The target is 2-amino-4-hydroxy-6-hydroxymethyldihydropteridine pyrophosphokinase from a Nitrospinota bacterium: MSEESRIFVSLGANLDEPAAQLKEAVKRLKKVPGLHFHGISSFYLTEPVGPVEQPQFFNAVAEWRTRLSPMEILASILQVEEEMGRKRTVRWGPRRIDIDLLLYAGRTIESPGLRVPHPSMHERRFVLEPLAELAPEMIHPPIGKTAAQLLSELPVGGPWIKRLDEQWT

The starting design is a 67-residue minibinder: DEEFDELMEAMKGNPHLRRIVIRKLMAVIRRLRREGLDDPERITSEFFEALREVLREFRRQEREKAQ

The two are predicted to dock like this:
Amino acid sequence: MSEESRIFVSLGANLDEPAAQLKEAVKRLKKVPGLHFHGISSFYLTEPVGPVEQPQFFNAVAEWRTRLSPMEILASILQVEEEMGRKRTVRWGPRRIDIDLLLYAGRTIESPGLRVPHPSMHERRFVLEPLAELAPEMIHPPIGKTAAQLLSELPVGGPWIKRLDEQWT
Amino acid sequence: DEEFDELMEAMKGNPHLRRIVIRKLMAVIRRLRREGLDDPERITSEFFEALREVLREFRRQEREKAQ
Repeated sequence: MSEESRIFVSLGANLDEPAAQLKEAVKRLKKVPGLHFHGISSFYLTEPVGPVEQPQFFNAVAEWRTRLSPMEILASILQVEEEMGRKRTVRWGPRRIDIDLLLYAGRTIESPGLRVPHPSMHERRFVLEPLAELAPEMIHPPIGKTAAQLLSELPVGGPWIKRLDEQWT
Repeated sequence: DEEFDELMEAMKGNPHLRRIVIRKLMAVIRRLRREGLDDPERITSEFFEALREVLREFRRQEREKAQ
């Protein structure tokens, strides 16, 4: 009897050909034992959040099935980020990929160094757009609203976002 | 727990610490798989213990730098 949990992971990159970085991150996550790929959103081109000038981000959300605990998922995410994290020519260079656990089934988790749902996801269009594309019905447990509802409730006039036709293959 | 949040934040500015944390967590994962342990509370406790050991050593090294 399968007791796998439905989980969602966000991916973001804004350096060194971001679409290729997202593709590489997904490829590496697919190799994690016990983490089973289920689906992924379109690529989204997004305006950086905050006052610091940065390149535009590519964002996406991926859905997985797993029996791994939240901490096993965190460890795997950290490992993938580390494996991708630096060019050989730039010691201590900026990280190429950001991977975050967004949702772990319908659970609220307050584990060491891990909070689920991700504490800022309900305010982030660059998370909610791809999430609502992929799983509009998915409930944010503490808030009790779907991804589609949270997206519709975001303020007008925030950072722009564009869904891209770029293919994952 | 606030002290584990401290560790996770410290990793952002400390690549060496981050690699130590990752190595420790992956060692726990390998042991859990070898032993076939699937009790969620026991799994969580194993990760807590691993992170606590890293935090103690990190704090020890920070004190020694202050000398």

The site centres on a target helix running from Pro70 to Glu82, with nonpolar residues such as Met71, Ala75 and Leu78 and an acidic end at Glu81 and Glu82. The binder's second helix lies along it, its third meets the end near Met71, and its first reaches the target loop around Pro112. All structures and binding effects described here are computed, and none has been measured.

## Variant 1: Ile20

What happens when binder isoleucine 20 goes to asparagine? Computed binding stays about level. Neither side chain keeps a steady contact with the target, which probably explains why a polar residue is tolerated. Elsewhere, binder Leu32 meets target Glu72 and binder Met11 leaves target Leu78. The starting design remains the working design.

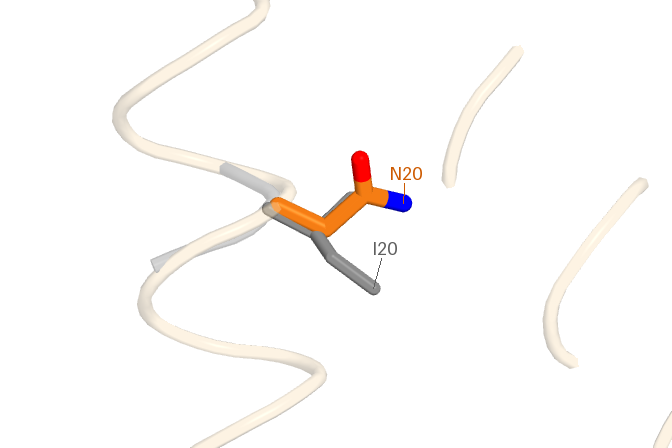
Isoleucine 20 to asparagine, with the old side chain gray and the new one orange; target residues, blue in these close-ups, are too distant to appear. Each close-up shows one of several predicted models, with close polar atoms joined by dashes; only those that persist from model to model count as bonds in the text.

## Variant 2: Leu25

How does the mutation of leucine 25 to methionine fare? Computed binding goes up sharply. Leucine rests against target Ala75, while methionine covers both Ala75 and Leu74. Its longer, flexible side chain seems to reach more of the helix's nonpolar surface. Binder Met26 also gains target Gln79, although binder Met11 loses target Leu78 and binder Arg18 stops packing against target Glu82. Met25 enters the working design.

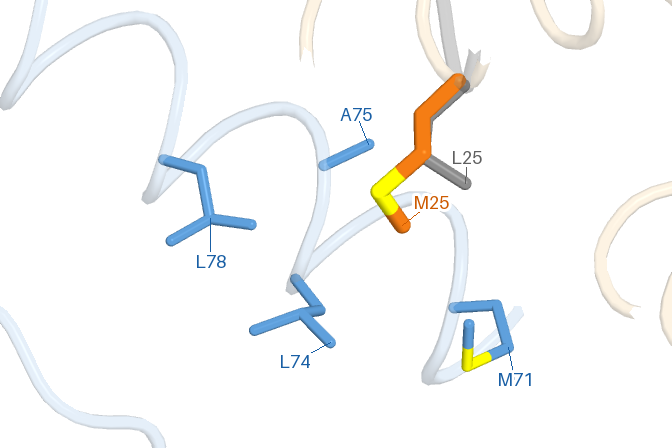
Leucine 25 to methionine, beside target Met71, Leu74, Ala75 and Leu78.

## Variant 3: Met25

What does changing methionine 25 to tryptophan do? Predicted binding is essentially unchanged. The large ring keeps target Leu74 and Ala75 and adds Met71 and Leu78, yet the wider contact earns nothing. Reaching Leu74, as both side chains do, may be what counts here. Methionine stays.

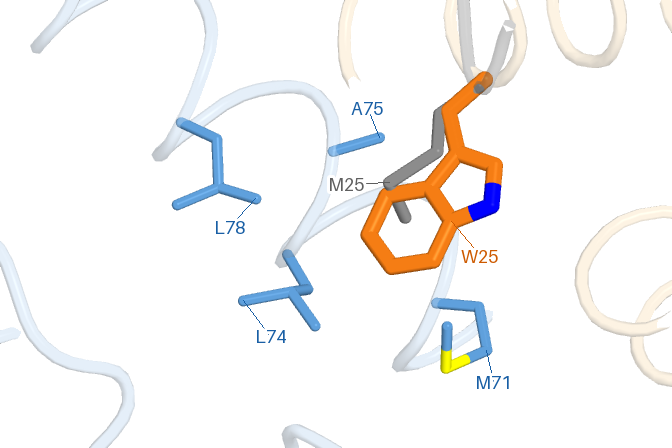
Methionine 25 to tryptophan, with target Met71, Leu74, Ala75 and Leu78.

## Variant 4: Ile43

What follows from isoleucine 43 to histidine? The variant is far inferior by the computed score. Both residues only graze target Ser69 and Glu72, so their own contacts do not explain the fall. Binder Arg33 loses target Pro33, and binder Phe47 loses target Glu72, suggesting that a polar ring disturbs how the binder's helices sit. Isoleucine is kept.

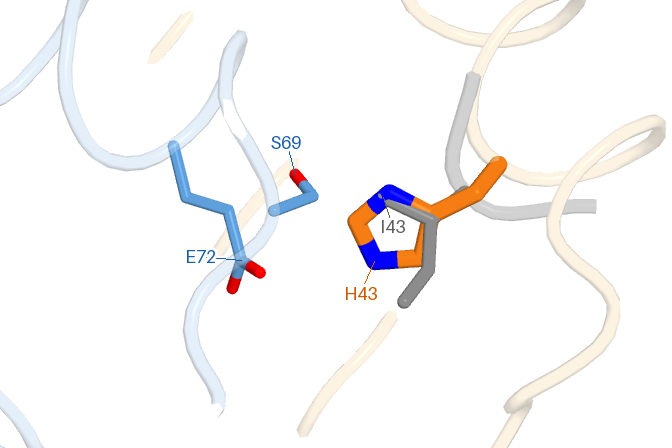
Isoleucine 43 to histidine, near target Ser69 and Glu72.

## Variant 5: Phe47

How does the design respond to phenylalanine 47 to tryptophan? Computed binding drops steeply. Phenylalanine lies against target Met71 and Glu72, whereas the tryptophan variant cannot be placed on the target with confidence. The larger ring may not fit, though no reliable structure shows this. Phe47 remains.

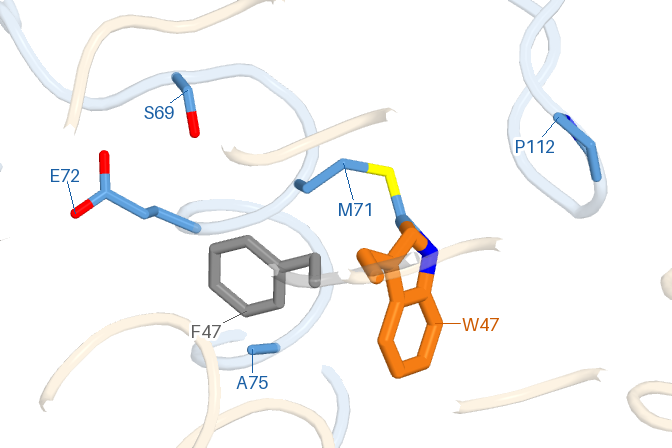
Phenylalanine 47 to tryptophan, among target Ser69, Met71, Glu72, Ala75 and Pro112.

## Variant 6: Leu51

What is the effect of leucine 51 to phenylalanine? Computed binding goes down. Leucine just brushes target Met71, and phenylalanine settles against it, so the contacts do not account for the loss. One possibility is that the ring crowds its neighbours within the binder. The mutation is dropped.

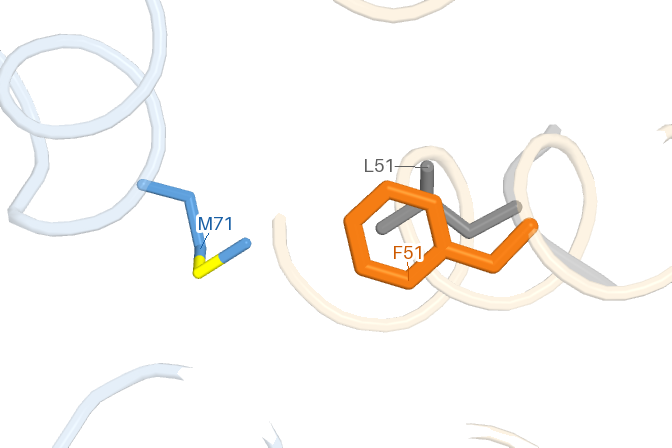
Leucine 51 to phenylalanine, next to target Met71.

## Variant 7: Arg19

Where does arginine 19 to alanine leave the design? It is inferior by the predicted score. Arginine lies along target Glu82 and forms a salt bridge with it, while the short, uncharged alanine hardly reaches that residue. Losing a positive partner for the helix's acidic end is the likely cost. Arg19 stays.

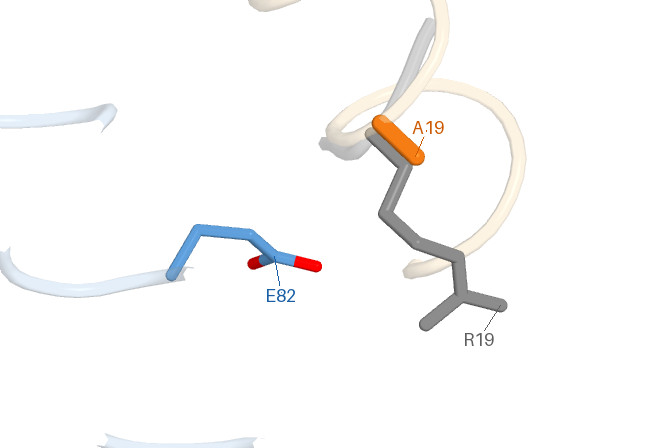
Arginine 19 to alanine, opposite target Glu82.

## Variant 8: Ile22

What comes of isoleucine 22 to threonine? Computed binding holds roughly steady. Isoleucine spans target Leu78, Gln79 and Glu82, and the smaller threonine gives up Glu82. Meanwhile, binder Arg18 picks up target Leu78 and binder Ile29 picks up target Ala75. Threonine branches at the beta carbon, as isoleucine does, which may preserve the fit. The working design keeps isoleucine.

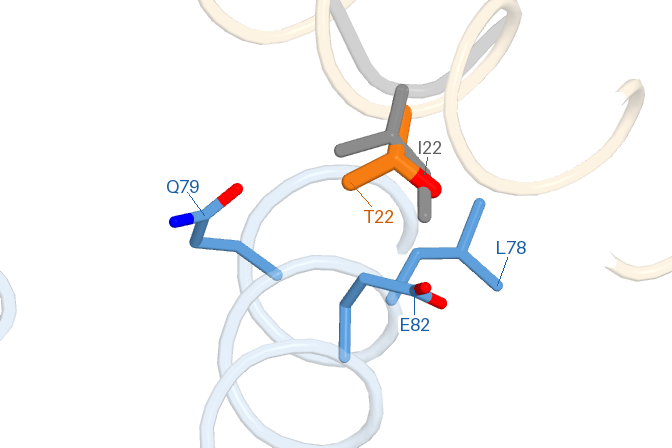
Isoleucine 22 to threonine, with target Leu78, Gln79 and Glu82.

## Variant 9: Ile22

And what about isoleucine 22 to leucine? Computed binding falls a long way. Leucine retains target Gln79 and Glu82 but loses Leu78, which binder Met25 now touches. Binder Arg33 also parts from target Pro33. Leucine has the same atoms as isoleucine but branches farther from the backbone, so shape appears to matter more than greasiness. The mutation is not retained.

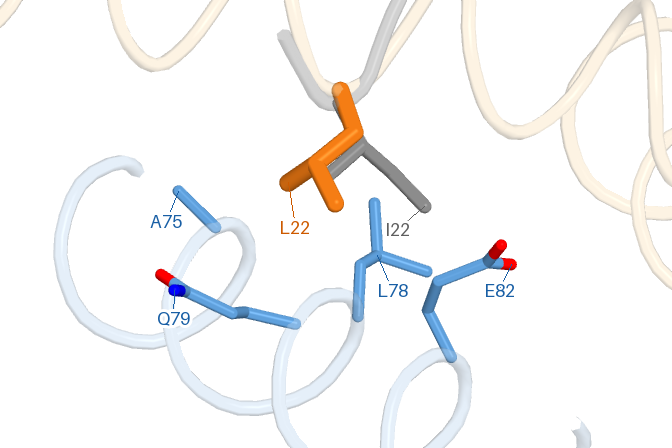
Isoleucine 22 to leucine, with target Ala75, Leu78, Gln79 and Glu82.

## Variant 10: Ile22

How does isoleucine 22 to tryptophan turn out? By the computed score, it is greatly inferior. Isoleucine's fit against target Leu78, Gln79 and Glu82 gives way to a complex with no dependable arrangement. A bulky ring plausibly holds the helices apart where a compact side chain lets them meet. Ile22 stays in place.

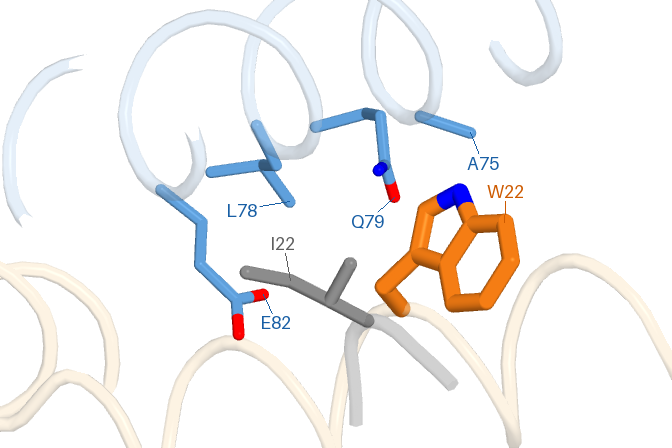
Isoleucine 22 to tryptophan, beside target Ala75, Leu78, Gln79 and Glu82.

## Variant 11: Phe47

What does phenylalanine 47 to histidine bring? Computed binding goes down heavily. Histidine holds target Met71 but not Glu72. Binder Met26 loses target Ala75 and Gln79, and binder Arg33 loses target Pro33, while binder Phe48 gains target Ser111. With tryptophan also faring poorly, this spot seems to suit a nonpolar ring of phenylalanine's size. Phe47 is kept.

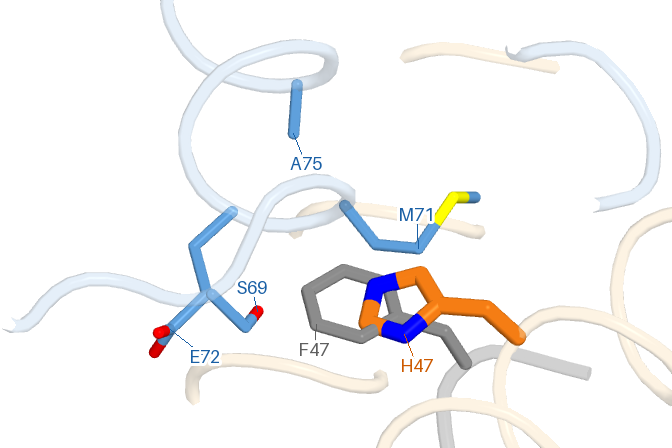
Phenylalanine 47 to histidine, near target Ser69, Met71, Glu72 and Ala75.

## Variant 12: Ile29

What happens with isoleucine 29 to phenylalanine? The variant is superior by the computed score. Isoleucine touches only target Glu72, whereas phenylalanine also reaches Val32 and Leu68 in the adjoining loops. Binder Arg33 gains target Leu68 too. The ring probably helps by covering a nonpolar patch beyond isoleucine's reach. Phe29 joins Met25 in the working design.

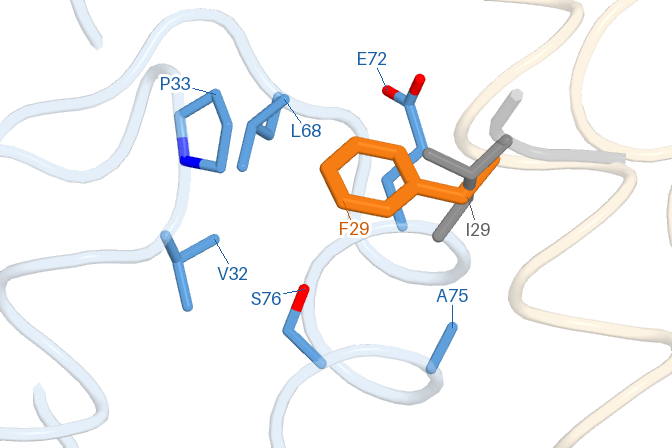
Isoleucine 29 to phenylalanine, with target Val32, Pro33, Leu68 and Glu72 among the surrounding residues.

## Variant 13: Arg18

What is the result of arginine 18 to glutamine? Predicted binding declines severely. Arginine forms salt bridges with target Glu81 and Glu82, and with glutamine the model finds no trustworthy placement for the binder. Glutamine is polar but shorter and neutral, so the charge pairing probably anchors this end of the interface. Arg18 remains.

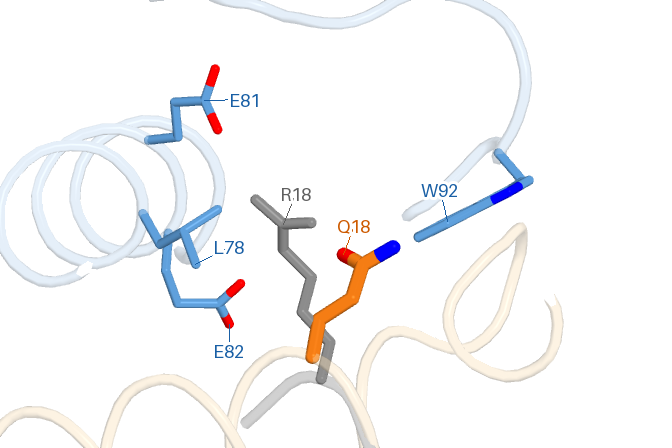
Arginine 18 to glutamine, with the variant laid onto the earlier design's pose near target Leu78, Glu81, Glu82 and Trp92.

## Variant 14: Pro40

How does proline 40 to glutamate affect the design? Computed binding goes up. Proline has no lasting target contact, but glutamate lies against target Ser69 and Pro70 and forms a salt bridge with Arg107. That pairing of opposite charges is a likely source of the gain. Contacts also appear between binder Phe4 and target Leu74, binder Met11 and target Leu78, and binder Phe47 and target Ala75. Glu40 is carried forward.

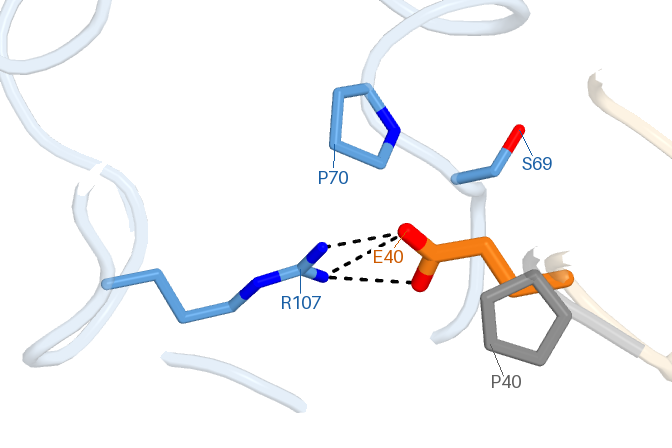
Proline 40 to glutamate, beside target Ser69, Pro70 and Arg107.

## Variant 15: Met26

What does methionine 26 to phenylalanine change? The design becomes inferior by the computed score. Methionine covers target Ala75 and Gln79, and the ring keeps only Gln79. Binder Phe4 trades target Met71 and Leu74 for Pro112, binder Asp5 loses its hydrogen bond to target Ser111, and binder Pro15 meets target Trp92. The rigid ring may nudge the whole binder out of position. Met26 stays.

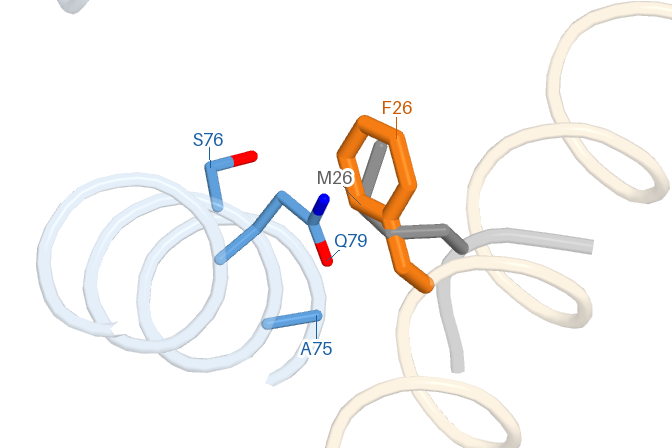
Methionine 26 to phenylalanine, with target Ala75, Ser76 and Gln79.

## Variant 16: Asp38

What follows from aspartate 38 to glutamate? Computed binding scarcely moves. This binder loop position makes no consistent target contact with either residue, and the charge is unchanged, so there seems little to gain or lose. Aspartate is retained.

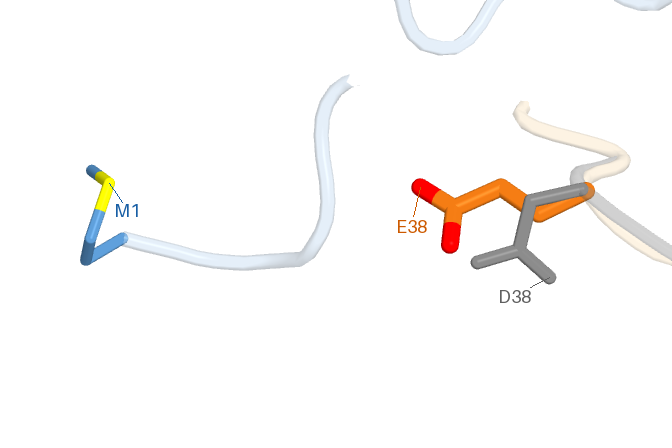
Aspartate 38 to glutamate, with target Met1.

## Variant 17: Ile22

How does isoleucine 22 to leucine fare with Phe29 and Glu40 present? Computed binding again goes down sharply. This time leucine keeps target Leu78 and Glu82 but loses Gln79, and binder Met11 comes away from target Leu78. In neither setting does leucine hold Leu78 and Gln79 together, as isoleucine and threonine do, which supports the inference about shape. Ile22 is kept.

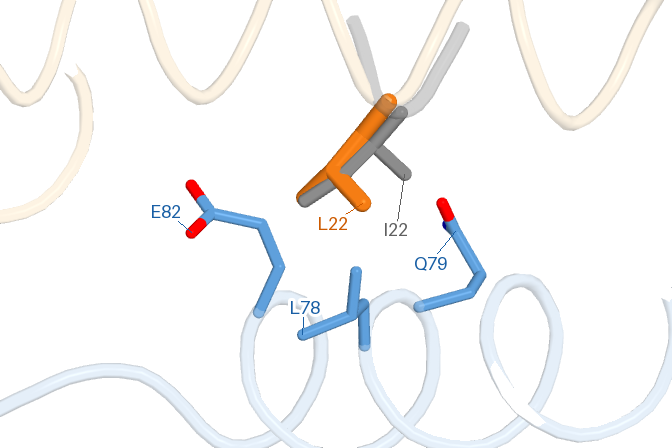
Isoleucine 22 to leucine, facing target Leu78, Gln79 and Glu82.

## Variant 18: Met11

What is the effect of methionine 11 to leucine? Predicted binding goes down. Methionine reaches target Leu78, while the shorter leucine makes no steady contact. Binder Phe4 shifts from target Met71 and Leu74 to Pro112, and the hydrogen bond from binder Asp5 to target Ser111 disappears. Methionine's reach may help seat the first helix, and it stays.

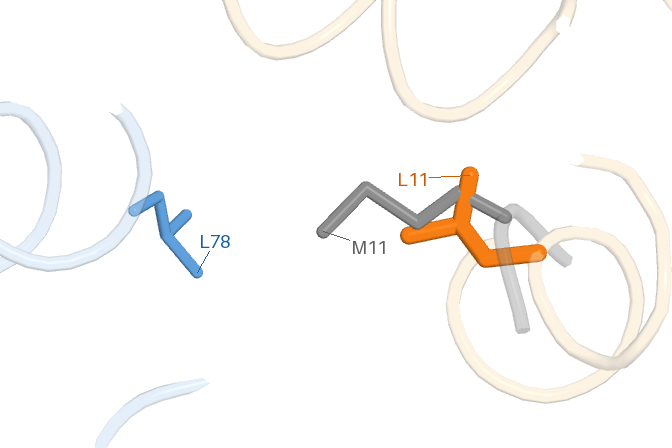
Methionine 11 to leucine, near target Leu78.

## The resulting design

The best design carries leucine 25 to methionine, isoleucine 29 to phenylalanine and proline 40 to glutamate. It is far superior to the start by the computed score, and its interface is predicted with confidence.

Its sequence is: DEEFDELMEAMKGNPHLRRIVIRKMMAVFRRLRREGLDDEERITSEFFEALREVLREFRRQEREKAQ

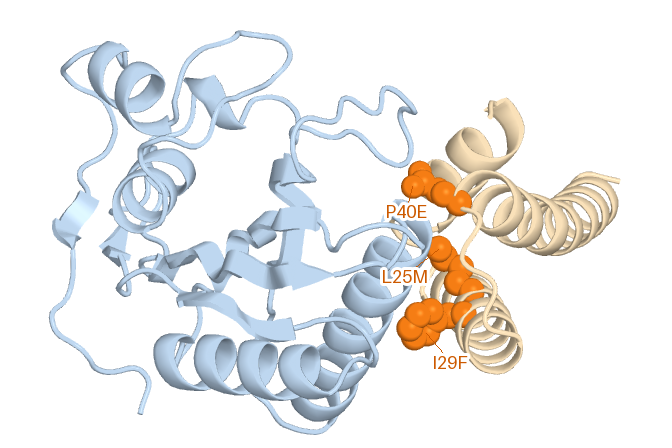
The whole final complex, with the target pale blue, the binder pale orange and the side chains that differ from the start as orange spheres.

## What this target wants

The predictions favor nonpolar side chains of the right shape along the target helix. Binder position 22 suits a compact, beta-branched residue against target Leu78 and Gln79. Position 25 needs enough reach for target Leu74, and methionine suffices. Methionine is also preferred at 26, over target Ala75 and Gln79, and at 11, toward target Leu78. Phenylalanine suits position 47, against target Met71 and Glu72, and position 29, beside target Leu68.

At the ends of the site, the predictions favor complementary charges: binder Arg18 for target Glu81 and Glu82, and binder Glu40 for target Arg107. Arginine also outperforms alanine at binder position 19, although its salt bridge is not among the final design's contacts.

They argue against removing those arginines, and against leucine at 11 or 22, tryptophan at 22 or 47, histidine at 43 or 47, and phenylalanine at 26 or 51. The mutations at 20 and 38, away from the interface, make little difference. Added bulk alone does not raise predicted binding, and the gains come where a side chain reaches a further nonpolar patch or an opposite charge.